Nanobody mutations at the interface with a BrnT family toxin

A phenylalanine on a strand of the target, met by aromatic side chains from the nanobody framework, was the landmark of this site. The target was a BrnT family toxin from Granulicella mallensis. Every structure and binding effect here came from computation, with nothing measured at the bench.

Target sequence: MSSGTAKKAASNERKHGVSFLEGATAFADNNSLTIPEPLHSNEEDRFILIGISATSKLLTVVHVSRGETYRIIRARKPTPKERRTYEQ

Starting nanobody: EVQLVESGGGQVETGGSLRLSCQASGSTSSIPSMAWFRQRPGKEREFVATINWSGTKTTYGSSVKGRFTISRDNAKSTVYLQMNSLKPEDTAVYYCYAQGIFSRSWGQGTQVTVSS

Predicted complex (target, then binder):
């Protein structure tokens, strides 16, 4: 319960109303798109995935990776621009 | 895991065209999103284009919009980047990227050189 990831997930759910578990389900959306996160520092590559979750919510999921894996760092509802990119 | 191999790079004059290919192998039954990135000399890696599984949704970096087209052929597990109206500024190593459900993959890159 006390891992750093668990604390980030709890904070994200309080702030955005979205669990990291639900955010992870958006990765299975075959209509999803992955783009780099704008206005981010160079020290790690942050990407956003825009996709529909298992509960039919359109989400933006910020994730980073090192090597062959990735880690969710934020899950939230999309901005209007992100929604338009997905719904094009 | 998914392995990605890019091809189609090379040397071309300003105004020319190239078509890059990225063939995926391994566990390719679902790769919801694929993309192209590039790294220009002395610059950080930048986004070029992305495409969803069915090929019906695409978006492009501002510097290439209108000149480059991403497409995919899922029967061949291949993603393409058609690059038209090439400029010296497009000189870069182009990398293919696959976003899987549990992991992600990068290709090793293919060099594109656009001469004046």
């Amino acid at each position: 319960m006390s891992s750093g990831t668990a604390k980030k997930a709890a904070s994200n759910e309080r702030k955005h109303g979205v669990s990291f578990l639900e955010g992870a389900t958006a990765f299975a959306d075959n209509n999803s798109l992955t783009i780099p996160e704008p206005l981010h520092s160079n020290e790690e590559d942050r990407f956003i995935l825009i996709g529909i979750s298992a509960t039919s919510k359109l989400l933006t999921v910020v994730h980073v990776s090192r090597g062959e894996t990735y880690r969710i760092i934020r899950a939230r509802k999309p901005t209007p621009k992100e929604r338009r990119t997905y719904e094009q | 895991e998914v392995q990605l191999v890019e091809s189609g790079g090379g040397q071309v004059e300003t105004g020319g065209s190239l078509r890059l290919s990225c063939q995926a192998s391994g566990s390719t039954s679902s790769i919801p999103s694929m993309a192209w990135f590039r790294q220009r000399p002395g610059k950080e890696r930048e986004f070029v284009a992305t495409i969803n599984w069915s090929g019906t949704k695409t978006t492009y970096g501002s510097s290439v919009k209108g000149r480059f087209t991403i497409s995919r052929d899922n029967a061949k597990s291949t993603v393409y980047l058609q690059m038209n109206s090439l400029k010296p500024e497009d000189t870069a190593v182009y990398y293919c990227y696959a976003q899987g459900i549990f992991s992600r993959s990068w290709g090793q890159g293919t060099q594109v050189t656009v001469s004046s």

Numbering runs sequentially along each chain, with no antibody scheme. All mutations were in the nanobody, and each design was built on and compared with the template, meaning the best design up to that point.

1. The first design changed threonine 50 to glutamate and threonine 59 to isoleucine in CDR2. Thr50 had rested on target Leu33 and hydrogen-bonded to the backbone of target Thr34, while Thr59 lay against target Thr85. The pair was predicted to weaken binding, and no reliable pose emerged. Burying a charge against the strand may have been costly, though Ile59 could also have contributed.

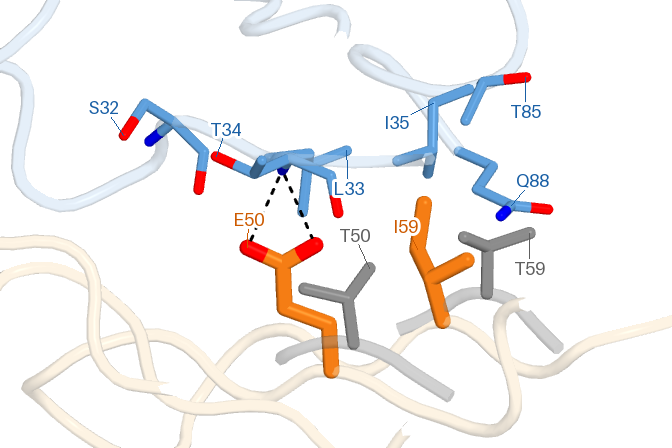
Threonine 50 to glutamate and threonine 59 to isoleucine near target Leu33, Thr34 and Thr85, with old side chains gray, new ones orange and target residues blue. The close-ups each come from a single predicted structure, whose polar contacts are dashed; the text counts only contacts that most of the models share.

2. Next came lysine 57 to tyrosine in CDR2 and serine 103 to tyrosine in CDR3. Lys57 had stretched along target Asn31, Leu33, Tyr86 and Gln88, hydrogen-bonding to the Tyr86 backbone; Ser103 only grazed target Glu68 and Tyr70. The calculation disfavored this design and left its placement uncertain. A rigid ring probably could not replace lysine's flexible reach, but either tyrosine might have been responsible.

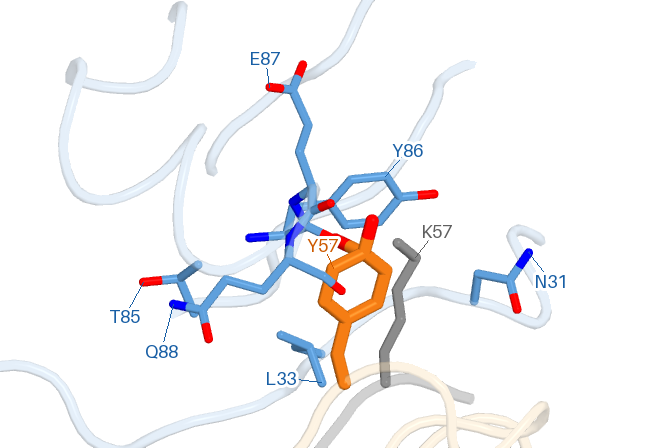
Lysine 57 to tyrosine beside target Asn31, Leu33, Tyr86 and Gln88.

3. Proline 32 to alanine in CDR1 was combined with isoleucine 101 to leucine in CDR3. Pro32 had skimmed target Phe27, Asp29, Asn30 and Ser32. Ile101 sat on target Ala28 and made a backbone hydrogen bond to target Tyr70. The design came out behind in the prediction, without a dependable pose. Both mutations were modest, so altered loop shape was only a guess.

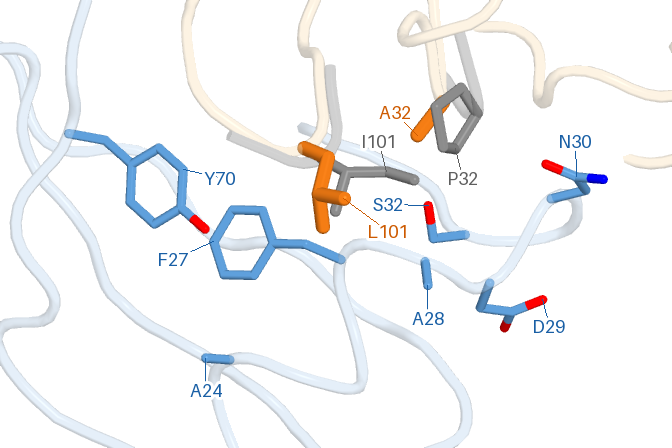
Proline 32 to alanine and isoleucine 101 to leucine near target Phe27, Ala28 and Tyr70.

4. This design tried proline 32 to histidine, at the fringe of the interface, and lysine 57 to glutamine, at the residue bonded to the target Tyr86 backbone. It was predicted to diminish binding. The complex could not be modelled with confidence, but glutamine's shorter, uncharged side chain and histidine's bulk were both plausible causes.

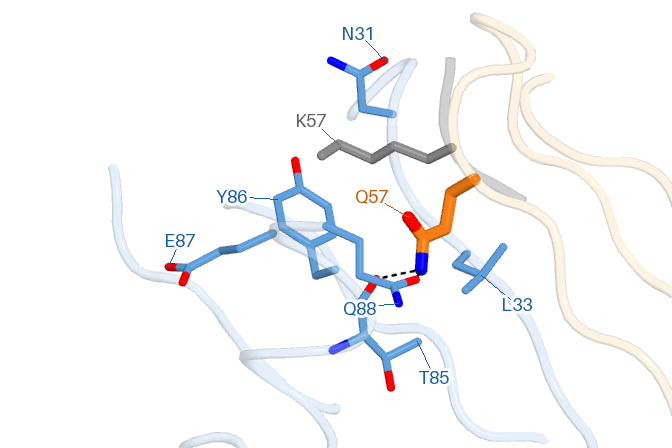
Lysine 57 to glutamine beside target Asn31, Leu33 and Tyr86.

5. In CDR2, asparagine 52 to serine was paired with tryptophan 53 to lysine. Asn52 had touched and hydrogen-bonded to target Asn31, and Trp53 lay against target Asn30, bonded backbone to backbone. The pair was predicted to boost binding and became the template. Ser52 kept the contact without the hydrogen bond, and Lys53 preserved both of tryptophan's interactions. The neighboring nanobody Ser54 gained hydrogen bonds to the target Asn30 backbone and Asn31, while nanobody Tyr97 left target Thr34. Slimmer side chains may have let the turn settle against this polar loop.

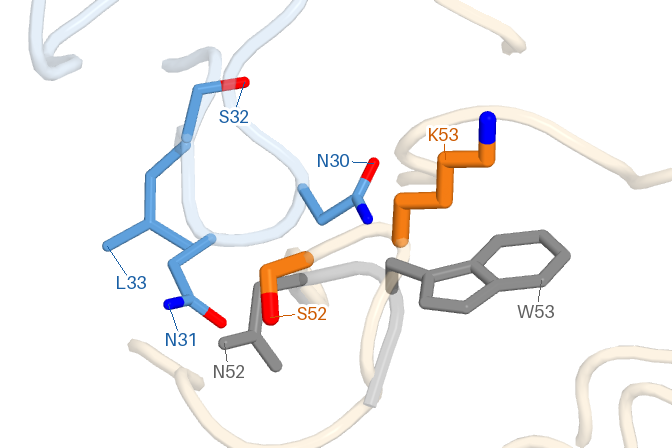
Asparagine 52 to serine and tryptophan 53 to lysine beside target Asn30 and Asn31.

6. Serine 33 to tyrosine in CDR1 went in with lysine 53 to serine. In the new template, Ser33 lightly touched target Ser32, Leu33 and Thr34, and Lys53 lay against target Asn30. The calculation strongly disfavored the design and found no convincing pose. Tyrosine was probably too large to fit against the strand, although shortening Lys53 may also have mattered.

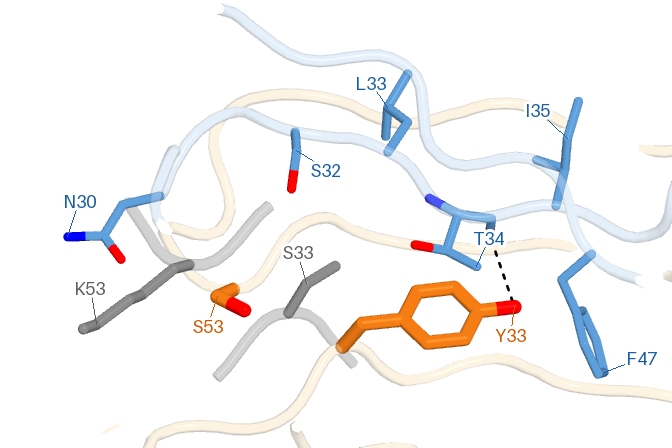
Serine 33 to tyrosine and lysine 53 to serine near target Asn30, Ser32, Leu33 and Thr34.

7. The CDR3 mutations were serine 103 to glycine and arginine 104 to valine. Ser103 had brushed target Glu68, Thr69 and Tyr70; Arg104 leaned on target Ser65 and bonded backbone to backbone with target Glu68. Predicted binding was essentially unchanged, so the template stayed. Val104 kept the backbone bond and rested on target Glu68 and Tyr70, while nanobody Thr59 lost target Thr85. The backbone at 104 apparently mattered more than the charge.

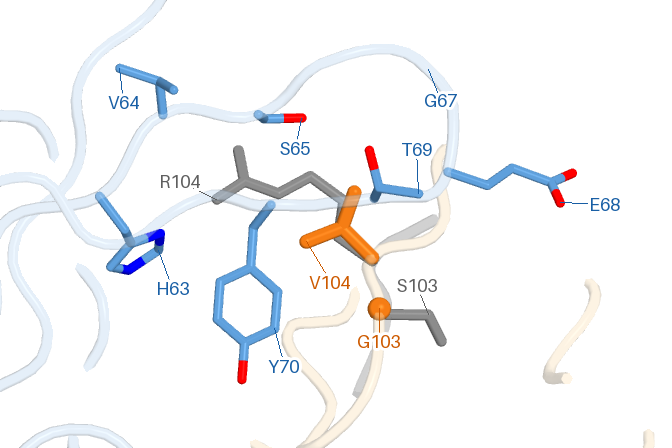
Serine 103 to glycine and arginine 104 to valine near target Ser65, Glu68 and Tyr70.

8. Serine 52 to leucine was tested alone, at the residue tucked against target Asn31. It was predicted to weaken binding sharply, and no trustworthy pose remained. Since asparagine and serine had both been accommodated, this turn seemed to need a compact polar residue.

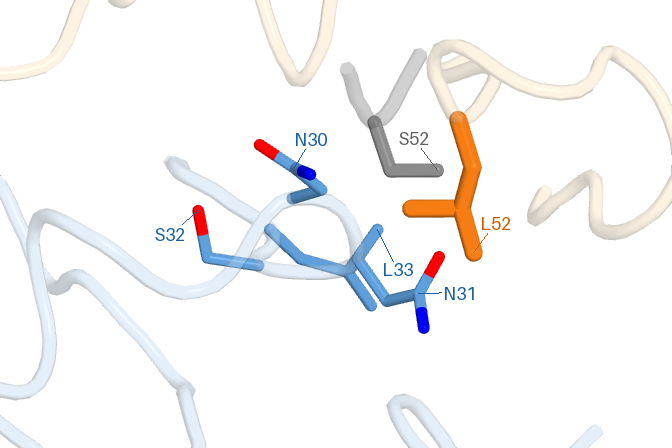
Serine 52 to leucine beside target Asn30 and Asn31.

9. CDR1 received proline 32 to threonine and serine 33 to asparagine. Pro32 had no persistent target contact in this template, and Ser33 only skimmed target Ser32 through Thr34. The design came out far ahead in the prediction and became the template. Asn33 nestled against that stretch, hydrogen-bonding to both backbone and side chain of target Ser32 and Thr34, while Thr32 touched the target only lightly. Nanobody Tyr97 regained target Thr34 and nanobody Arg104 reached target Asp45 and His63, though a few contacts elsewhere disappeared. An amide, able to donate and accept hydrogen bonds, likely suited the strand, but removing proline may have helped too.

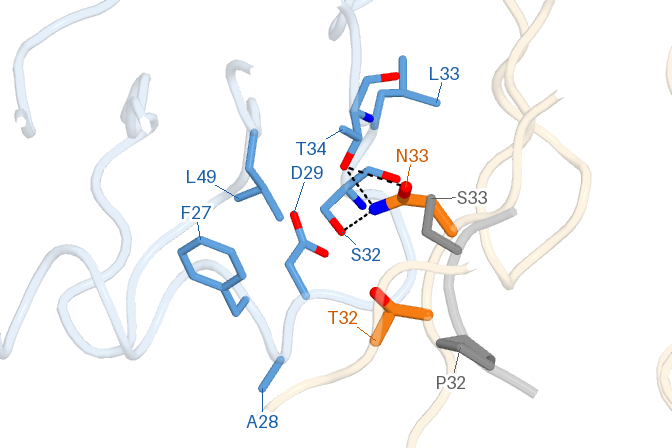
Proline 32 to threonine and serine 33 to asparagine near target Phe27, Ser32, Leu33 and Thr34.

10. Serine 103 to glycine was then tried alone, where serine had grazed target Glu68 through Tyr70. The prediction showed no real change, and the template was kept. Gly103 made the same faint contacts, while nanobody Arg104 let go of target Asp45 and His63. Neither the serine hydroxyl nor those arginine contacts appeared essential.

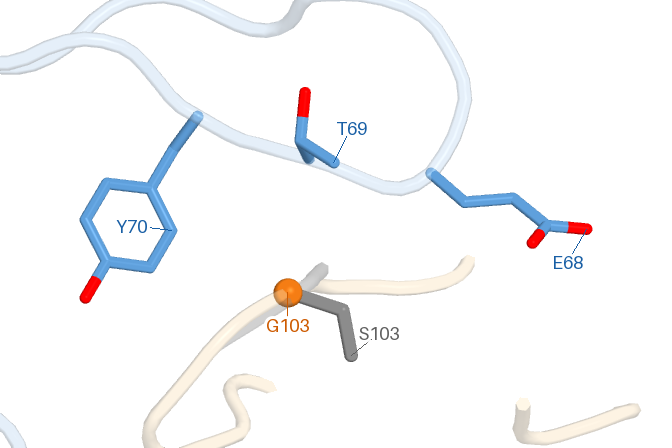
Serine 103 to glycine beside target Glu68, Thr69 and Tyr70.

11. Threonine 28 to isoleucine altered a CDR1 residue with no lasting target contact. The calculation favored it, and it was carried into the template. Ile28 also stayed clear of the target, and nanobody Arg104 lost a hydrogen bond to target His63, so the contacts did not explain the gain.

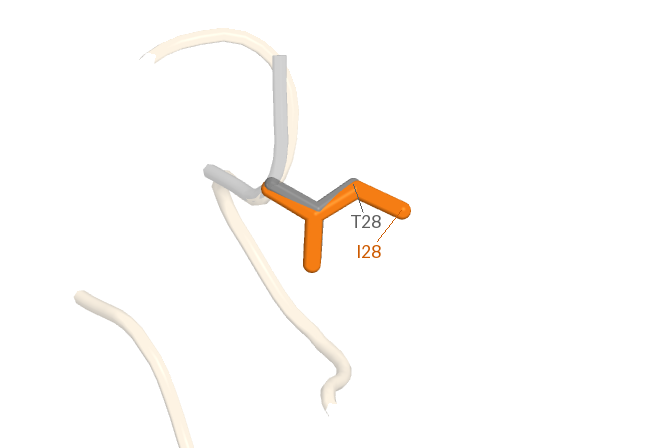
Threonine 28 to isoleucine, with no target residue near enough to draw.

12. Isoleucine 101 to serine accompanied serine 103 to isoleucine. Ile101 had covered target Ala28, and Ser103 sat lightly by target Glu68 through Tyr70. Together they were predicted to diminish binding greatly. Ser101 kept the backbone bond to target Tyr70 but lost Ala28, and Ile103 grazed only target Glu68. Nanobody Thr32 gained a bond to the target Phe27 backbone, while nanobody Tyr97 left target Phe47. Lost hydrophobic contact at 101 and added bulk at 103 were both likely suspects.

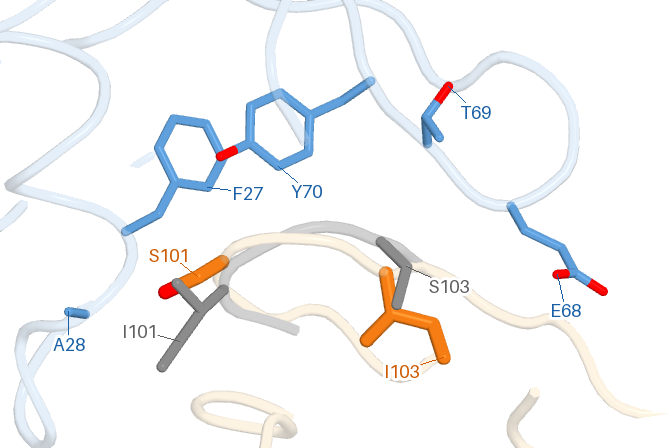
Isoleucine 101 to serine and serine 103 to isoleucine near target Ala28, Glu68 and Tyr70.

13. Glycine 100 to leucine was combined with serine 103 to tyrosine in CDR3. Gly100 had brushed target Phe27 and Tyr70, and Ser103 target Glu68 through Tyr70. This design fell far behind in the prediction. Neither larger residue made firmer contact. Nanobody Gln99 and Arg104 picked up target Leu49 and His63, respectively, but nanobody Ser54 lost its backbone bond to target Asn30. The extra bulk may have strained the loop.

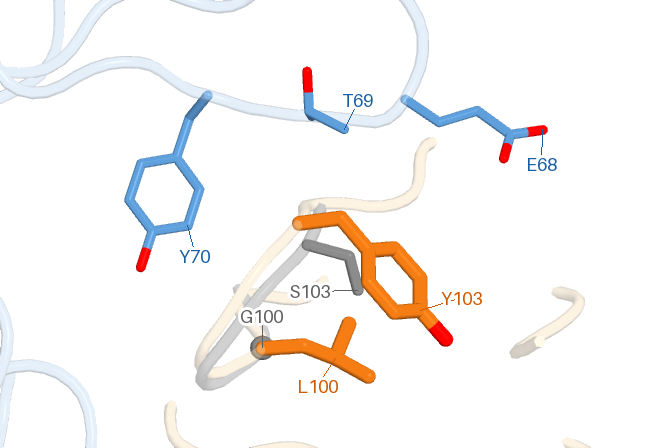
Glycine 100 to leucine and serine 103 to tyrosine near target Glu68, Thr69 and Tyr70.

14. CDR2 took isoleucine 51 to phenylalanine and threonine 58 to phenylalanine. Ile51 had just reached target Leu33, and the Thr58 backbone hydrogen-bonded to target Gln88. The calculation heavily disfavored the pair, with no secure pose. Position 51 usually faces into a nanobody's core, so a ring there may have distorted CDR2, though Phe58 could not be excluded.

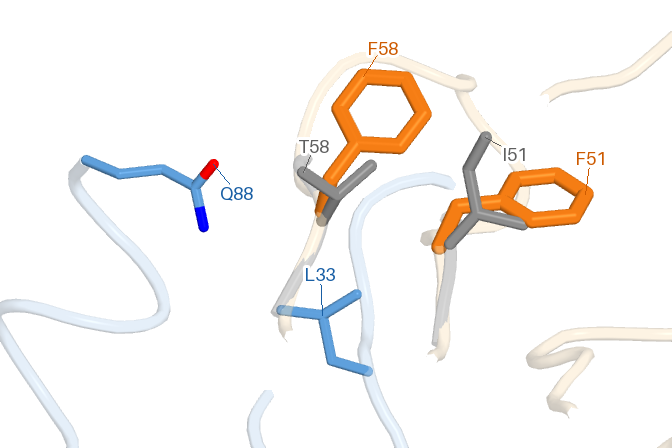
Isoleucine 51 to phenylalanine and threonine 58 to phenylalanine, laid onto the template's pose near target Leu33 and Gln88.

15. Threonine 56 to valine in CDR2 came with arginine 104 to lysine. Thr56 had skimmed target Asn31 and Gln88; Arg104 hydrogen-bonded to target Ser65 and the Glu68 backbone. Binding was predicted to weaken. Val56 had no steady contact, while Lys104 kept the backbone bond and hydrogen-bonded to target His63 in place of Ser65. Nanobody Phe102 gained a backbone bond to target Thr69, and nanobody Tyr97 lost target Phe47. Given the earlier tolerance of valine at 104, losing the Thr56 hydroxyl was a plausible but unproven cause.

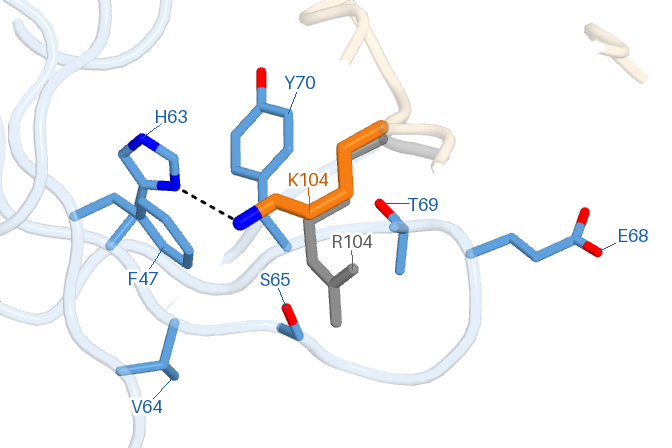
Arginine 104 to lysine near target His63, Ser65, Glu68 and Tyr70.

16. Asparagine 33 to tryptophan was paired with arginine 104 to glutamate. Asn33 had hydrogen-bonded to target Ser32 and Thr34, and Arg104 to target Ser65 and the Glu68 backbone. The pair was predicted to diminish binding severely, and its pose was unresolved. Tryptophan probably crowded the strand, and glutamate may have been repelled by target Asp45 and Glu68.

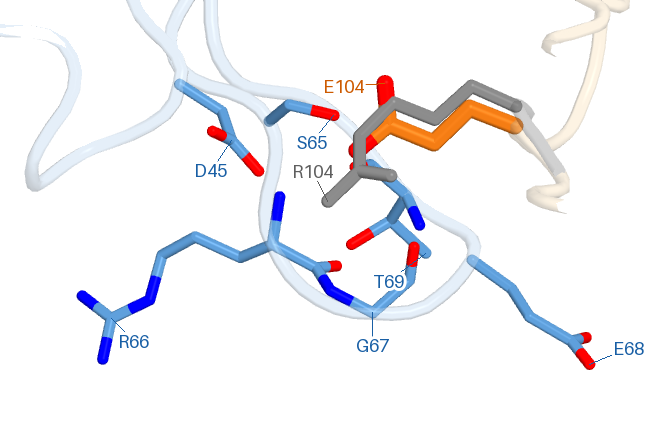
Arginine 104 to glutamate, laid onto the template's pose near target Asp45, Ser65 and Glu68.

17. Asparagine 33 to aspartate, at the residue bonded to target Ser32 and Thr34, joined isoleucine 51 to threonine, at the one grazing target Leu33. The design came out well behind in the prediction. Asp33 retained the close fit and the bonds to target Thr34 but lost those to Ser32; Thr51 still grazed target Leu33, and nanobody Tyr97 left target Phe47. Aspartate lacks the amide's hydrogen-bond donor, a likely explanation, although Thr51 may also have loosened the core.

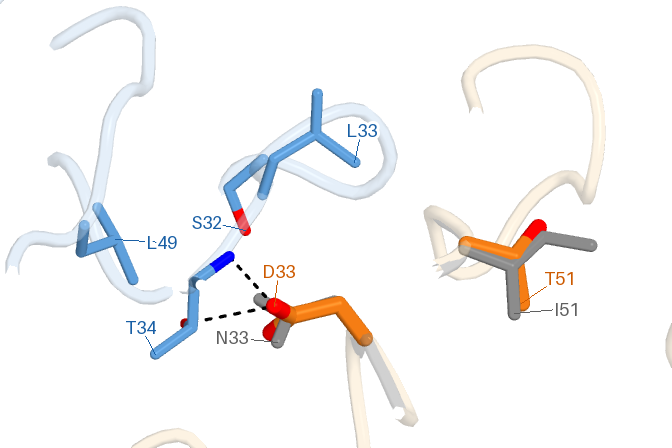
Asparagine 33 to aspartate and isoleucine 51 to threonine near target Ser32, Leu33 and Thr34.

18. Serine 103 to tyrosine was tested by itself, at the light contact with target Glu68 through Tyr70. The calculation strongly disfavored it. Tyr103 only brushed target Glu68 and Tyr70, so the contacts offered little explanation. With glycine tolerated, the loop seemed to prefer a small residue, and this tyrosine could have accounted for much of the loss in designs 2 and 13.

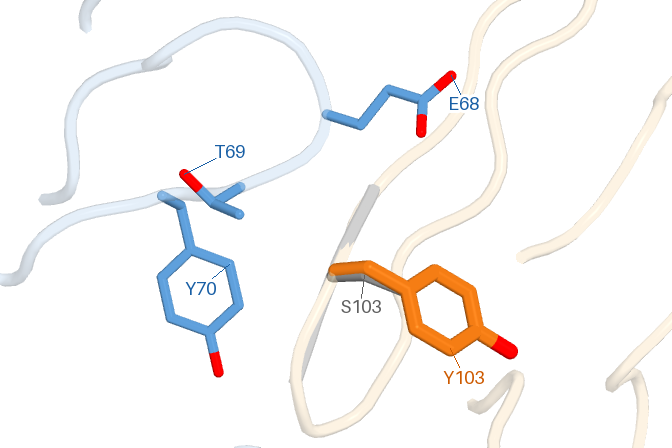
Serine 103 to tyrosine beside target Glu68, Thr69 and Tyr70.

19. Threonine 32 to glutamate was combined with lysine 57 to serine. Thr32 had skirted target Phe27 through Asn30 and Ser32, while Lys57 lay along target Asn31, Leu33 and Tyr86 and bonded to the Tyr86 backbone. The pair was predicted to weaken binding greatly, leaving no credible pose. Serine probably lacked lysine's reach, and glutamate may have been unwelcome near target Asp29.

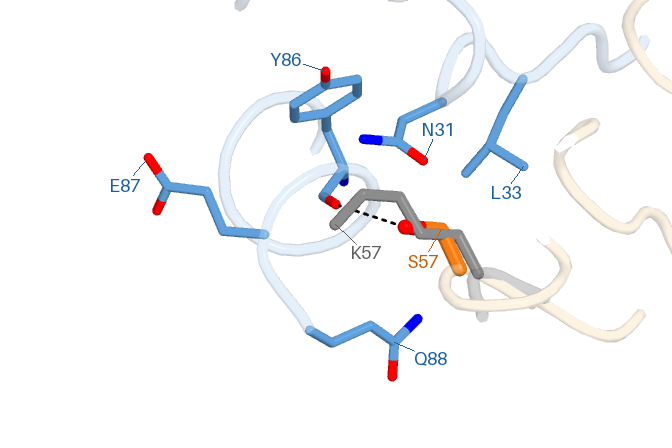
Lysine 57 to serine beside target Asn31, Leu33 and Tyr86.

The best overall was design 11, which carried threonine 28 to isoleucine, proline 32 to threonine, serine 33 to asparagine, asparagine 52 to serine and tryptophan 53 to lysine. It came out far ahead of the starting nanobody in the prediction, with moderate confidence in the modelled interface.

Final nanobody: EVQLVESGGGQVETGGSLRLSCQASGSISSITNMAWFRQRPGKEREFVATISKSGTKTTYGSSVKGRFTISRDNAKSTVYLQMNSLKPEDTAVYYCYAQGIFSRSWGQGTQVTVSS

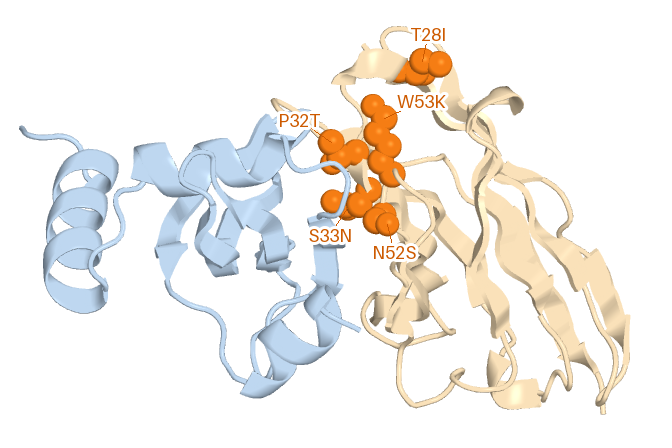
The final complex, with the target pale blue, the nanobody pale orange and side chains that differ from the start as orange spheres.

The predictions favored a binder that hydrogen-bonded along target Asn30 to Thr34: a neutral amide at nanobody position 33, threonine retained at 50, a small polar residue at 52, and backbone bonds from 53 and 54. They also favored keeping the long Lys57 against target Tyr86 and the hydrophobic Ile101 on target Ala28, although neither was mutated alone. The nanobody's Phe37, Phe47, Tyr97 and Trp106, never varied, provided aromatic cover for target Thr34 to Pro36 and Phe47. Position 104 contributed mainly its backbone bond to target Glu68, and Ile28 helped for unexplained reasons.

The clearest things to avoid, by prediction, were leucine at nanobody position 52 and tyrosine at 103, where serine or glycine sufficed. Paired mutations also argued, less conclusively, against aromatic bulk at 33, replacing Ile51, and acidic side chains at 32, 33, 50 or 104.